The starting design was a nanobody against the cellulose/chitin binding protein BQ2027_MB2009 of Mycobacterium bovis, and it sat mostly on the target's strands.

Target sequence: ATARATLSVTSTWQTGFIARFTITNSSTAPLTDWKLEFDLPAGESVLHTWNSTVARSGTHYVLSPANWNRIIAPGGSATGGLRGGLTGSYSPPSSCLLNGQYPCT

Starting nanobody: EVQLVESGGGVVQPGRSLRLSCAASGFLLSDSLMHWVRQAPGKGLEWIGNIHPKGETDYNPSLKSLVTISRDDSTNTLYLQMNSLRAEDTAIYYCARDGEGEGGGFDTGDEQEYWGKGTLVTVSS

Predicted complex (target, then binder):
């Protein structure tokens, strides 16, 4: 794959969680206007993001770049995160895709 | 009861370093997602970075090589170290506790528990 993303929980508590993403461009061309999408189970939501903006459709979420990380140079990466809301037990996101194409790792 | 008080601002020459402090009371920094943000004259808020409850940090990549966020849990104080300061770094700098709202905003309304008053940094020769 010429690009990849990770999305990992780094902490949880009774009413929320923090997850971190990294998008890596392993290609020789700039990666422009990336998007990272995933589903969250019932009881989980995205409340705040950094180094990205977020759009929601039902249980599906799409993270889009901030102005400063819209272009990822060849060999470079973009990192950011989110704070989520939580009722009940935490379950990880599913159906995670970068640019509609690359499953998250 | 809950307060955030920034300090350490002032006039500094280009190329110098400056460390800002944010003293927190009424809650533990180690239980909180804390941010540094700044606002240059006539501009909107610019997010600098955050520190997570477990101590991990994330940064605005435009600033990552110039700033470091750290925390001293024994004094409940948050720090922003800034290096190689430039004229465009002139701004009011705020520490902020992440709010409960959706959509990524920082709540600065009547609730002082989420924002400090800010400290002015002026980078000028």
């Amino acid at each position: 794959a010429t690009a990849r993303a990770t999305l990992s929980v780094t902490s949880t508590w009774q009413t929320g969680f923090i997850a971190r993403f990294t998008i890596t461009n392993s290609s020789t061309a700039p990666l422009t206007d990336w998007k990272l999408e995933f589903d969250l189970p019932a009881g989980e939501s995205v409340l705040h993001t950094w180094n990205s903006t977020v759009a929601r459709s039902g249980t599906h979420y799409v993270l889009s770049p901030a102005n400063w990380n819209r272009i990822i140079a060849p060999g470079g990466s973009a990192t950011g995160g989110l704070r989520g809301g939580l009722t009940g037990s935490y379950s990880p996101p599913s159906s995670c895709l970068l640019n509609g194409q690359y499953p998250c790792t | 009861e809950v307060q955030l008080v920034e300090s350490g601002g002032g006039v500094v020459q280009p190329g110098r370093s400056l460390r800002l402090s944010c003293a927190a009371s009424g809650f533990l920094l180690s239980d909180s997602l804390m941010h540094w943000v700044r606002q240059a004259p006539g501009k909107g808020l610019e997010w600098i970075g955050n520190i997570h409850p477990k101590g991990e940090t994330d940064y605005n990549p435009s600033l990552k090589s110039l700033v470091t966020i750290s925390r001293d849990d024994s004094t409940n104080t948050l720090y922003l170290q800034m290096n190689s300061l430039r004229a465009e770094d002139t701004a009011i700098y705020y520490c902020a506790r992440d709010g409960e709202g959706e959509g990524g905003g920082f709540d600065t309304g009547d609730e002082q528990e989420y924002w400090g008053k800010g400290t002015l940094v002026t980078v000028s020769s």

Numbering is sequential along each chain and follows no antibody scheme. All structures and binding effects here were computed, and none was measured.

Binder L33, W47, N50 and D58 gathered around target W50. In CDR2, H52 and P53 covered target I18, while E56 and D58 formed salt bridges with target R20. CDR3 lay along target L47, H48 and R83. Each mutant was built on, and compared with, the best design so far, called the template.

## Mutant 1: D98Q

D98Q was predicted to bind more weakly. This CDR3 aspartate had hydrogen-bonded to target H48 and formed a salt bridge with target R83. Glutamine lacks the charge, a likely cause, though the mutant could not be placed reliably.

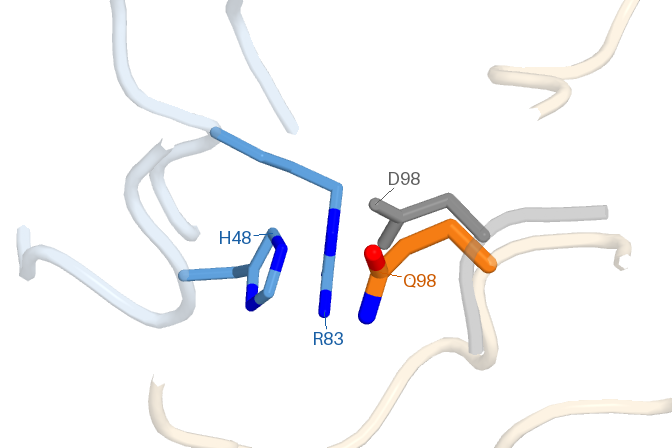
D98Q by target H48 and R83, with the old side chain gray, the new orange and target residues blue. Only one of the repeated predictions is pictured each time, with dashes for its possible hydrogen bonds; the text counts only contacts that most of the models share.

## Mutant 2: E56D/F106A/E111G

Predicted binding was far weaker with E56D/F106A/E111G. Binder E56 had paired with target R20 and F106 had rested against target H48, while E111 had no consistent partner. The new pose was uncertain, and no single swap could be blamed.

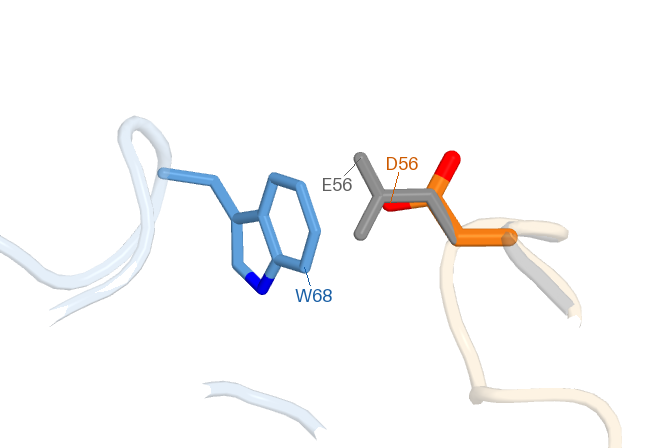
E56D and target W68, with the old binder laid onto the new pose.

## Mutant 3: G105S

G105S in CDR3 left predicted binding about the same. Glycine had grazed target H48, whereas serine hydrogen-bonded to target T49 and the S52 backbone. Its neighbours gained backbone bonds, but losses at target T10, I18 and N51 may have offset them.

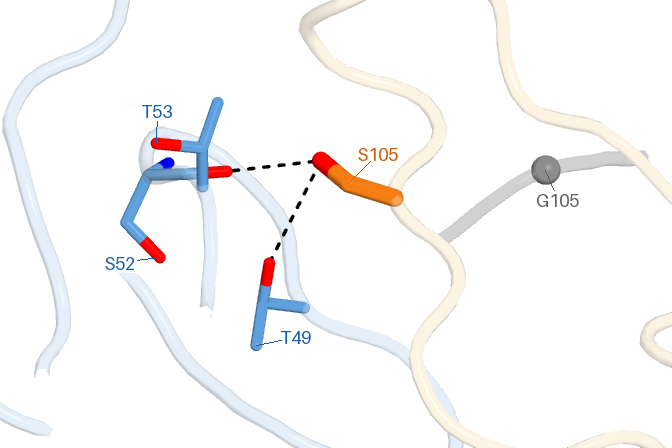
G105S with target T49, S52 and T53, old binder superimposed.

## Mutant 4: G101M/G103Y/G104T

G101M/G103Y/G104T was predicted to bind slightly more weakly. In CDR3, M101 engaged target H48 and T104 met target W68, but positions 103 and 104 lost their backbone bonds to target L47 and H48. The pose shifted, perhaps because larger residues could not follow the glycines' path.

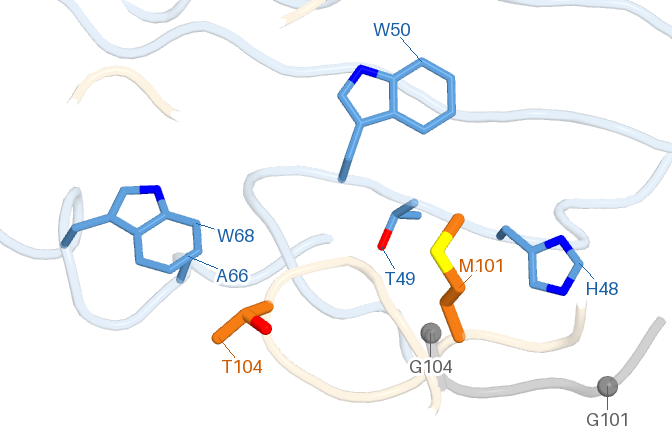
G104T and G101M with target H48, T49, W50, A66 and W68, old binder superimposed.

## Mutant 5: E100W

E100W made no appreciable difference to predicted binding. Like glutamate, tryptophan at this CDR3 position only brushed target L47 and R83, so the large ring apparently found nothing to bury itself against.

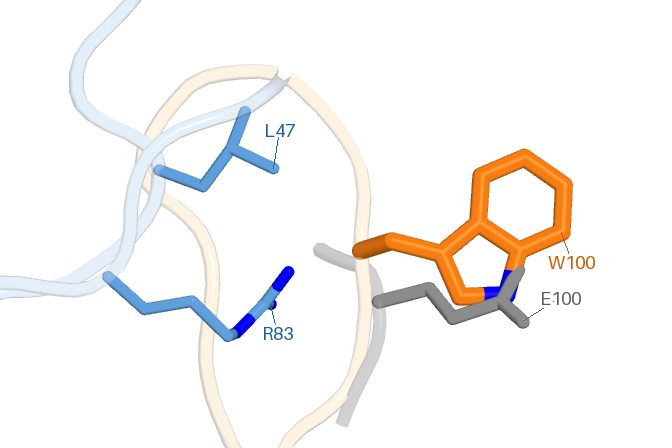
E100W beside target L47 and R83.

## Mutant 6: E56Y

With E56Y, the nanobody was predicted to bind more weakly. Tyrosine leaned on target T10 in place of the salt bridge to target R20. Binder K54 and T57 also lost their hydrogen bonds, suggesting that the ring unsettled CDR2.

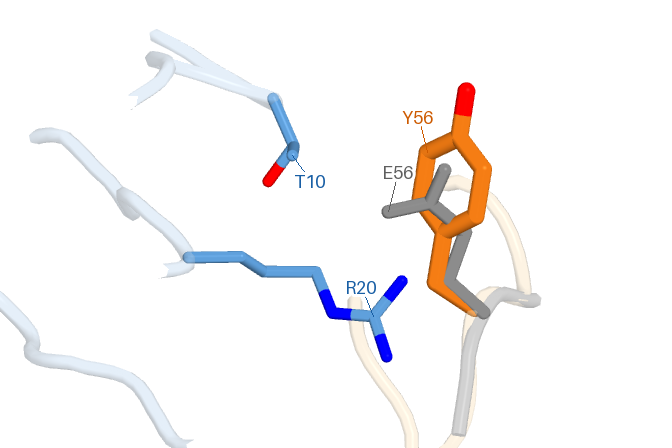
E56Y beside target T10 and R20.

## Mutant 7: N50V/T57Q/E102Y

N50V/T57Q/E102Y was predicted to bind far more weakly. Binder N50 had contacted target W50, the T57 backbone had bonded to target R20, and E102 had been peripheral. Disturbing CDR2 was a plausible cause, but there was no trustworthy pose to check.

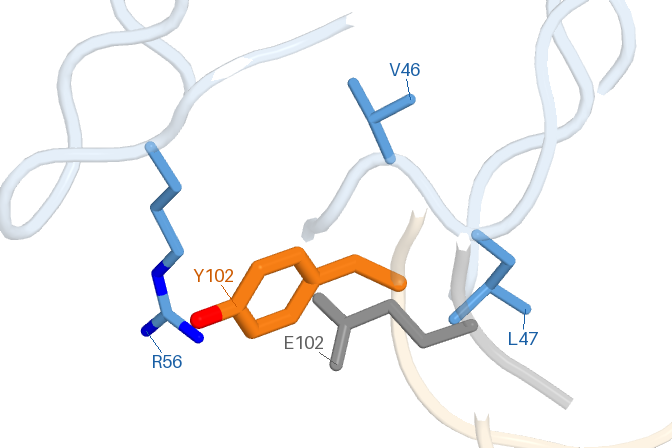
E102Y with target V46, L47 and R56.

## Mutant 8: E102D/F106V/D107S

E102D/F106V/D107S weakened predicted binding. Of these CDR3 residues, only F106 had made substantial contact, against target H48. The mutant's placement was too uncertain for contacts to explain the loss.

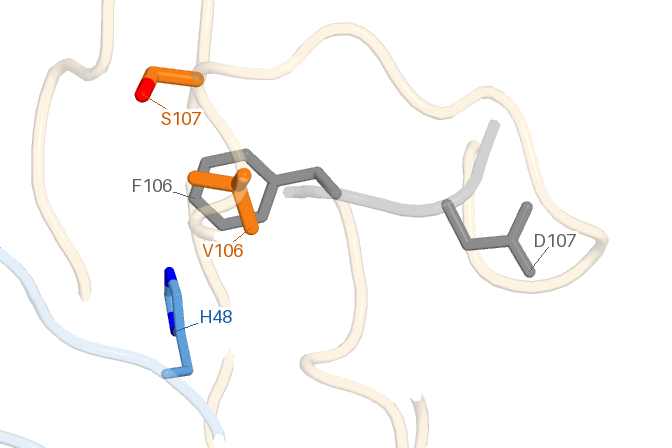
F106V and D107S with target H48.

## Mutant 9: G99Y

G99Y in CDR3 was predicted to bind more weakly. Tyrosine kept the backbone bond to target R83 and added contacts with target H48. However, binder F106 left that histidine, and K54 and N60 lost their holds on target T10 and W68, so fitting the ring seemed to carry a cost elsewhere.

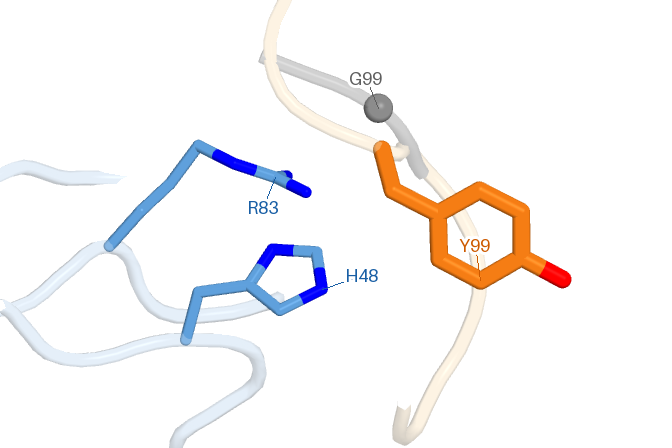
G99Y beside target H48 and R83.

## Mutant 10: E56D/E100D/Q112Y

E56D/E100D/Q112Y was predicted to bind more tightly and became the template. Binder D56 gave up the salt bridge to target R20, D100 stayed marginal, and Y112 in CDR3 just reached target H48. Binder F106 spread onto target T49 and W50. Better packing may have helped, but no swap was isolated.

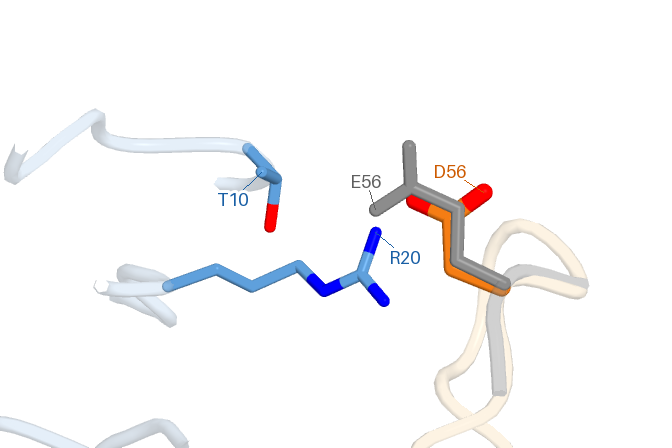
E56D beside target T10 and R20.

## Mutant 11: L28T

Predicted binding was essentially unchanged by L28T, which was not kept. Neither leucine nor threonine at this CDR1 position made lasting contact with the target, consistent with a site outside the interface.

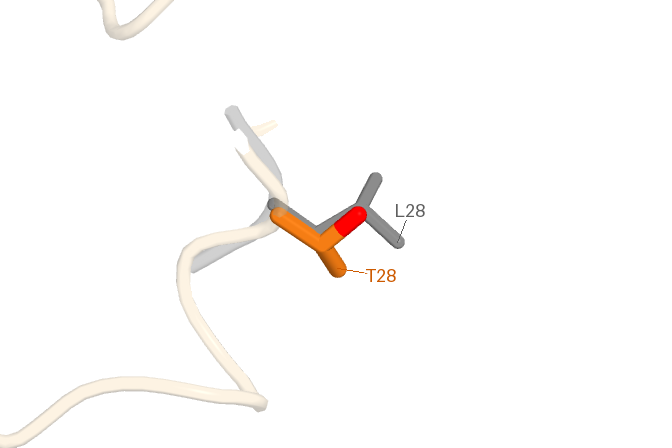
L28T, with no target residue near enough to draw.

## Mutant 12: D56E/F106A/Y112F

D56E/F106A/Y112F was predicted to bind more weakly. Restoring binder E56 did not restore its salt bridge, and A106 lost the ring's contacts with target H48, T49 and W50, although F112 settled against that histidine. Lost hydrogen bonds from binder K54 and T57, and looser packing of D98 against target R83, may have mattered.

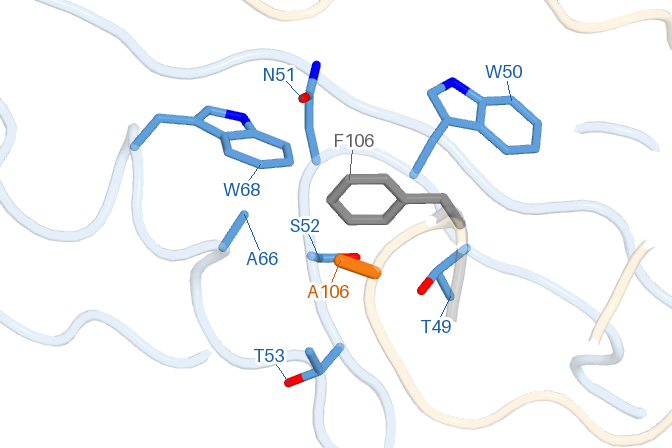
F106A with target T49, W50, N51, S52, T53, A66 and W68.

## Mutant 13: F106A

F106A alone was predicted to bind more tightly and was carried forward. Phenylalanine had lain against target H48, T49 and W50, while alanine had no stable partner, so the contacts did not explain the gain. The result did show why a losing combination should not condemn each of its swaps.

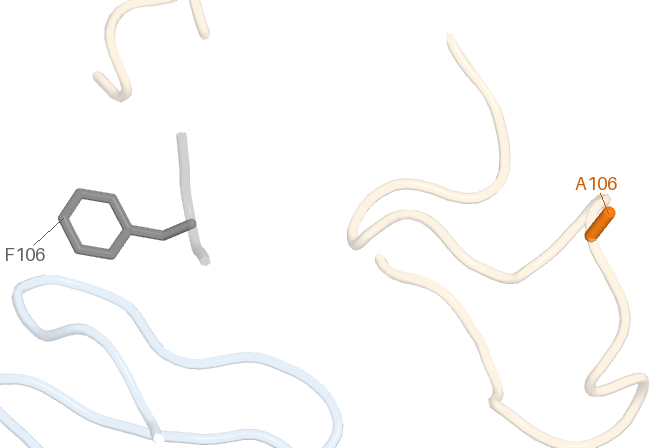
F106A, old binder superimposed, with no target residue near enough to draw.

## Mutant 14: L33W/K54G/E111D

Modelled binding became far weaker with L33W/K54G/E111D. In CDR1, L33 had nestled among target I18, W50 and R83, where tryptophan may have been too large. Binder K54's bond to the target T10 backbone and E111's contact with target H48 were also at stake, and no dependable pose emerged.

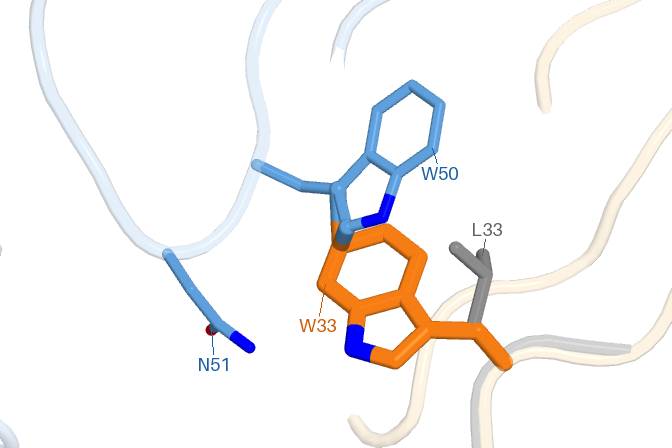
L33W with target W50 and N51, old binder superimposed.

## Mutant 15: K54H/D98Y/Y112T

K54H/D98Y/Y112T was predicted to bind far more weakly. Binder K54 had bonded to target T10, D98 had engaged target H48 and R83, and Y112 had flanked the same histidine. Losing the aspartate probably contributed, given D98Q, but the new arrangement was unreliable.

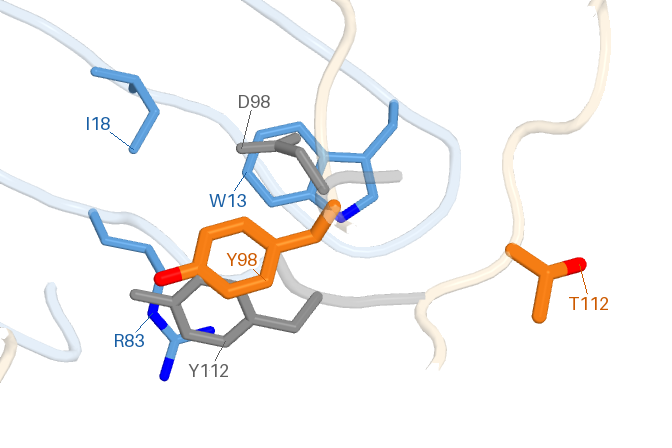
D98Y and Y112T with target W13, I18 and R83, old binder superimposed.

## Mutant 16: G105S

On this template, G105S was predicted to bind more weakly. Where glycine had made no lasting contact, serine bonded to the target S52 backbone, but binder K54 again lost its bond to target T10. The swap had been neutral earlier, so its effect seemed to depend on the surrounding sequence.

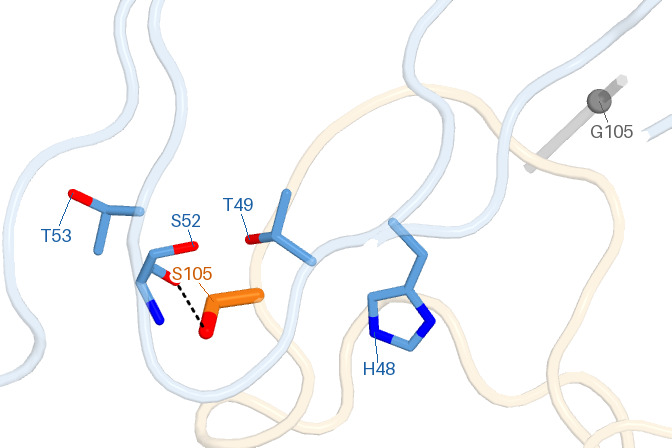
G105S with target H48, T49, S52 and T53, old binder superimposed.

## Mutant 17: D100E/A106V/E111G

Far weaker binding was predicted for D100E/A106V/E111G. Among these CDR3 residues, only E111 had sat firmly against the target, at H48. Every mutant altering E111 fared far worse, but each carried other swaps and lacked a credible pose, so its importance remained a suspicion.

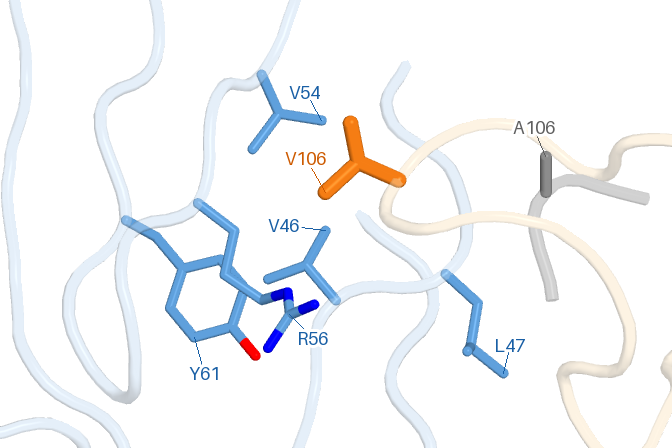
A106V with target V46, L47, V54, R56 and Y61, old binder superimposed.

## Mutant 18: D100Q

D100Q was predicted to bind more tightly and was kept. Aspartate had only skimmed target T15, L47 and R83, whereas Q100 made backbone hydrogen bonds to target W13 and T15. Binder A106 also paired its backbone with that of target L47. The neutral side chain may have helped indirectly, by letting CDR3 settle differently.

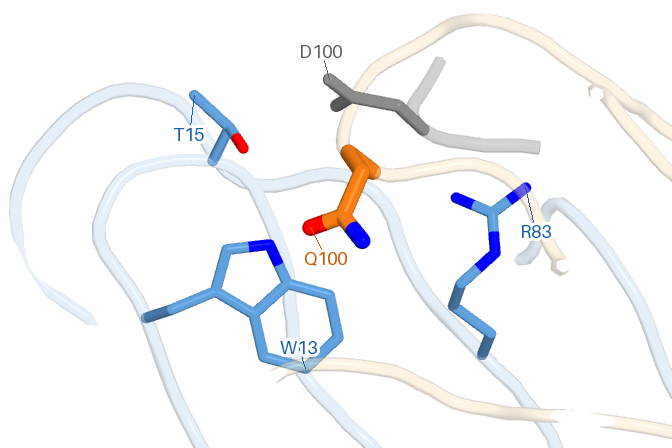
D100Q beside target W13, T15 and R83.

## The design and its interface

The best design overall was mutant 18: EVQLVESGGGVVQPGRSLRLSCAASGFLLSDSLMHWVRQAPGKGLEWIGNIHPKGDTDYNPSLKSLVTISRDDSTNTLYLQMNSLRAEDTAIYYCARDGQGEGGGADTGDEYEYWGKGTLVTVSS

It differed from the start by E56D/E100Q/F106A/Q112Y and was predicted to bind far more tightly, with moderate confidence in the modelled interface.

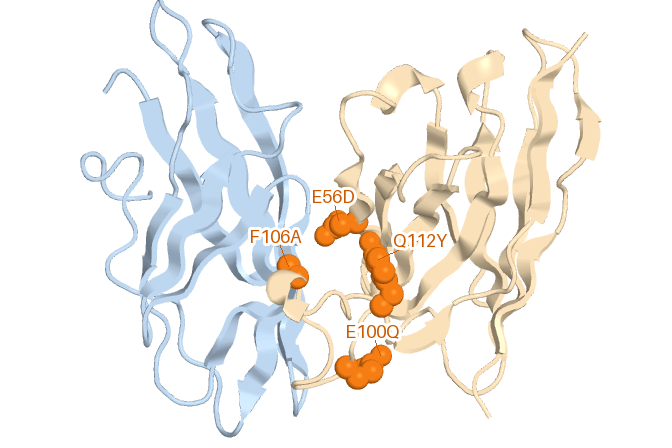
The final complex, target pale blue and binder pale orange, with side chains changed from the start as orange spheres.

The predictions favored a binder that surrounded target W50 with L33, W47, N50 and D58, covered target I18 with H52 and P53, and offered an aspartate to each of two arginines: D58 to target R20 and D98 to target R83. Of these binder residues, only D98 was tested alone. In CDR3, they favored glycines that brought the backbone close to target R83, glutamine at 100 and a small alanine at 106, with E111 and Y112 against target H48.

They disfavored removing the charge at binder position 98, placing tyrosine at 56 or 99 and, less certainly, enlarging L33 or replacing E111. Extra CDR3 contacts brought no predicted gain when they came with the loss of binder K54's hydrogen bond to target T10.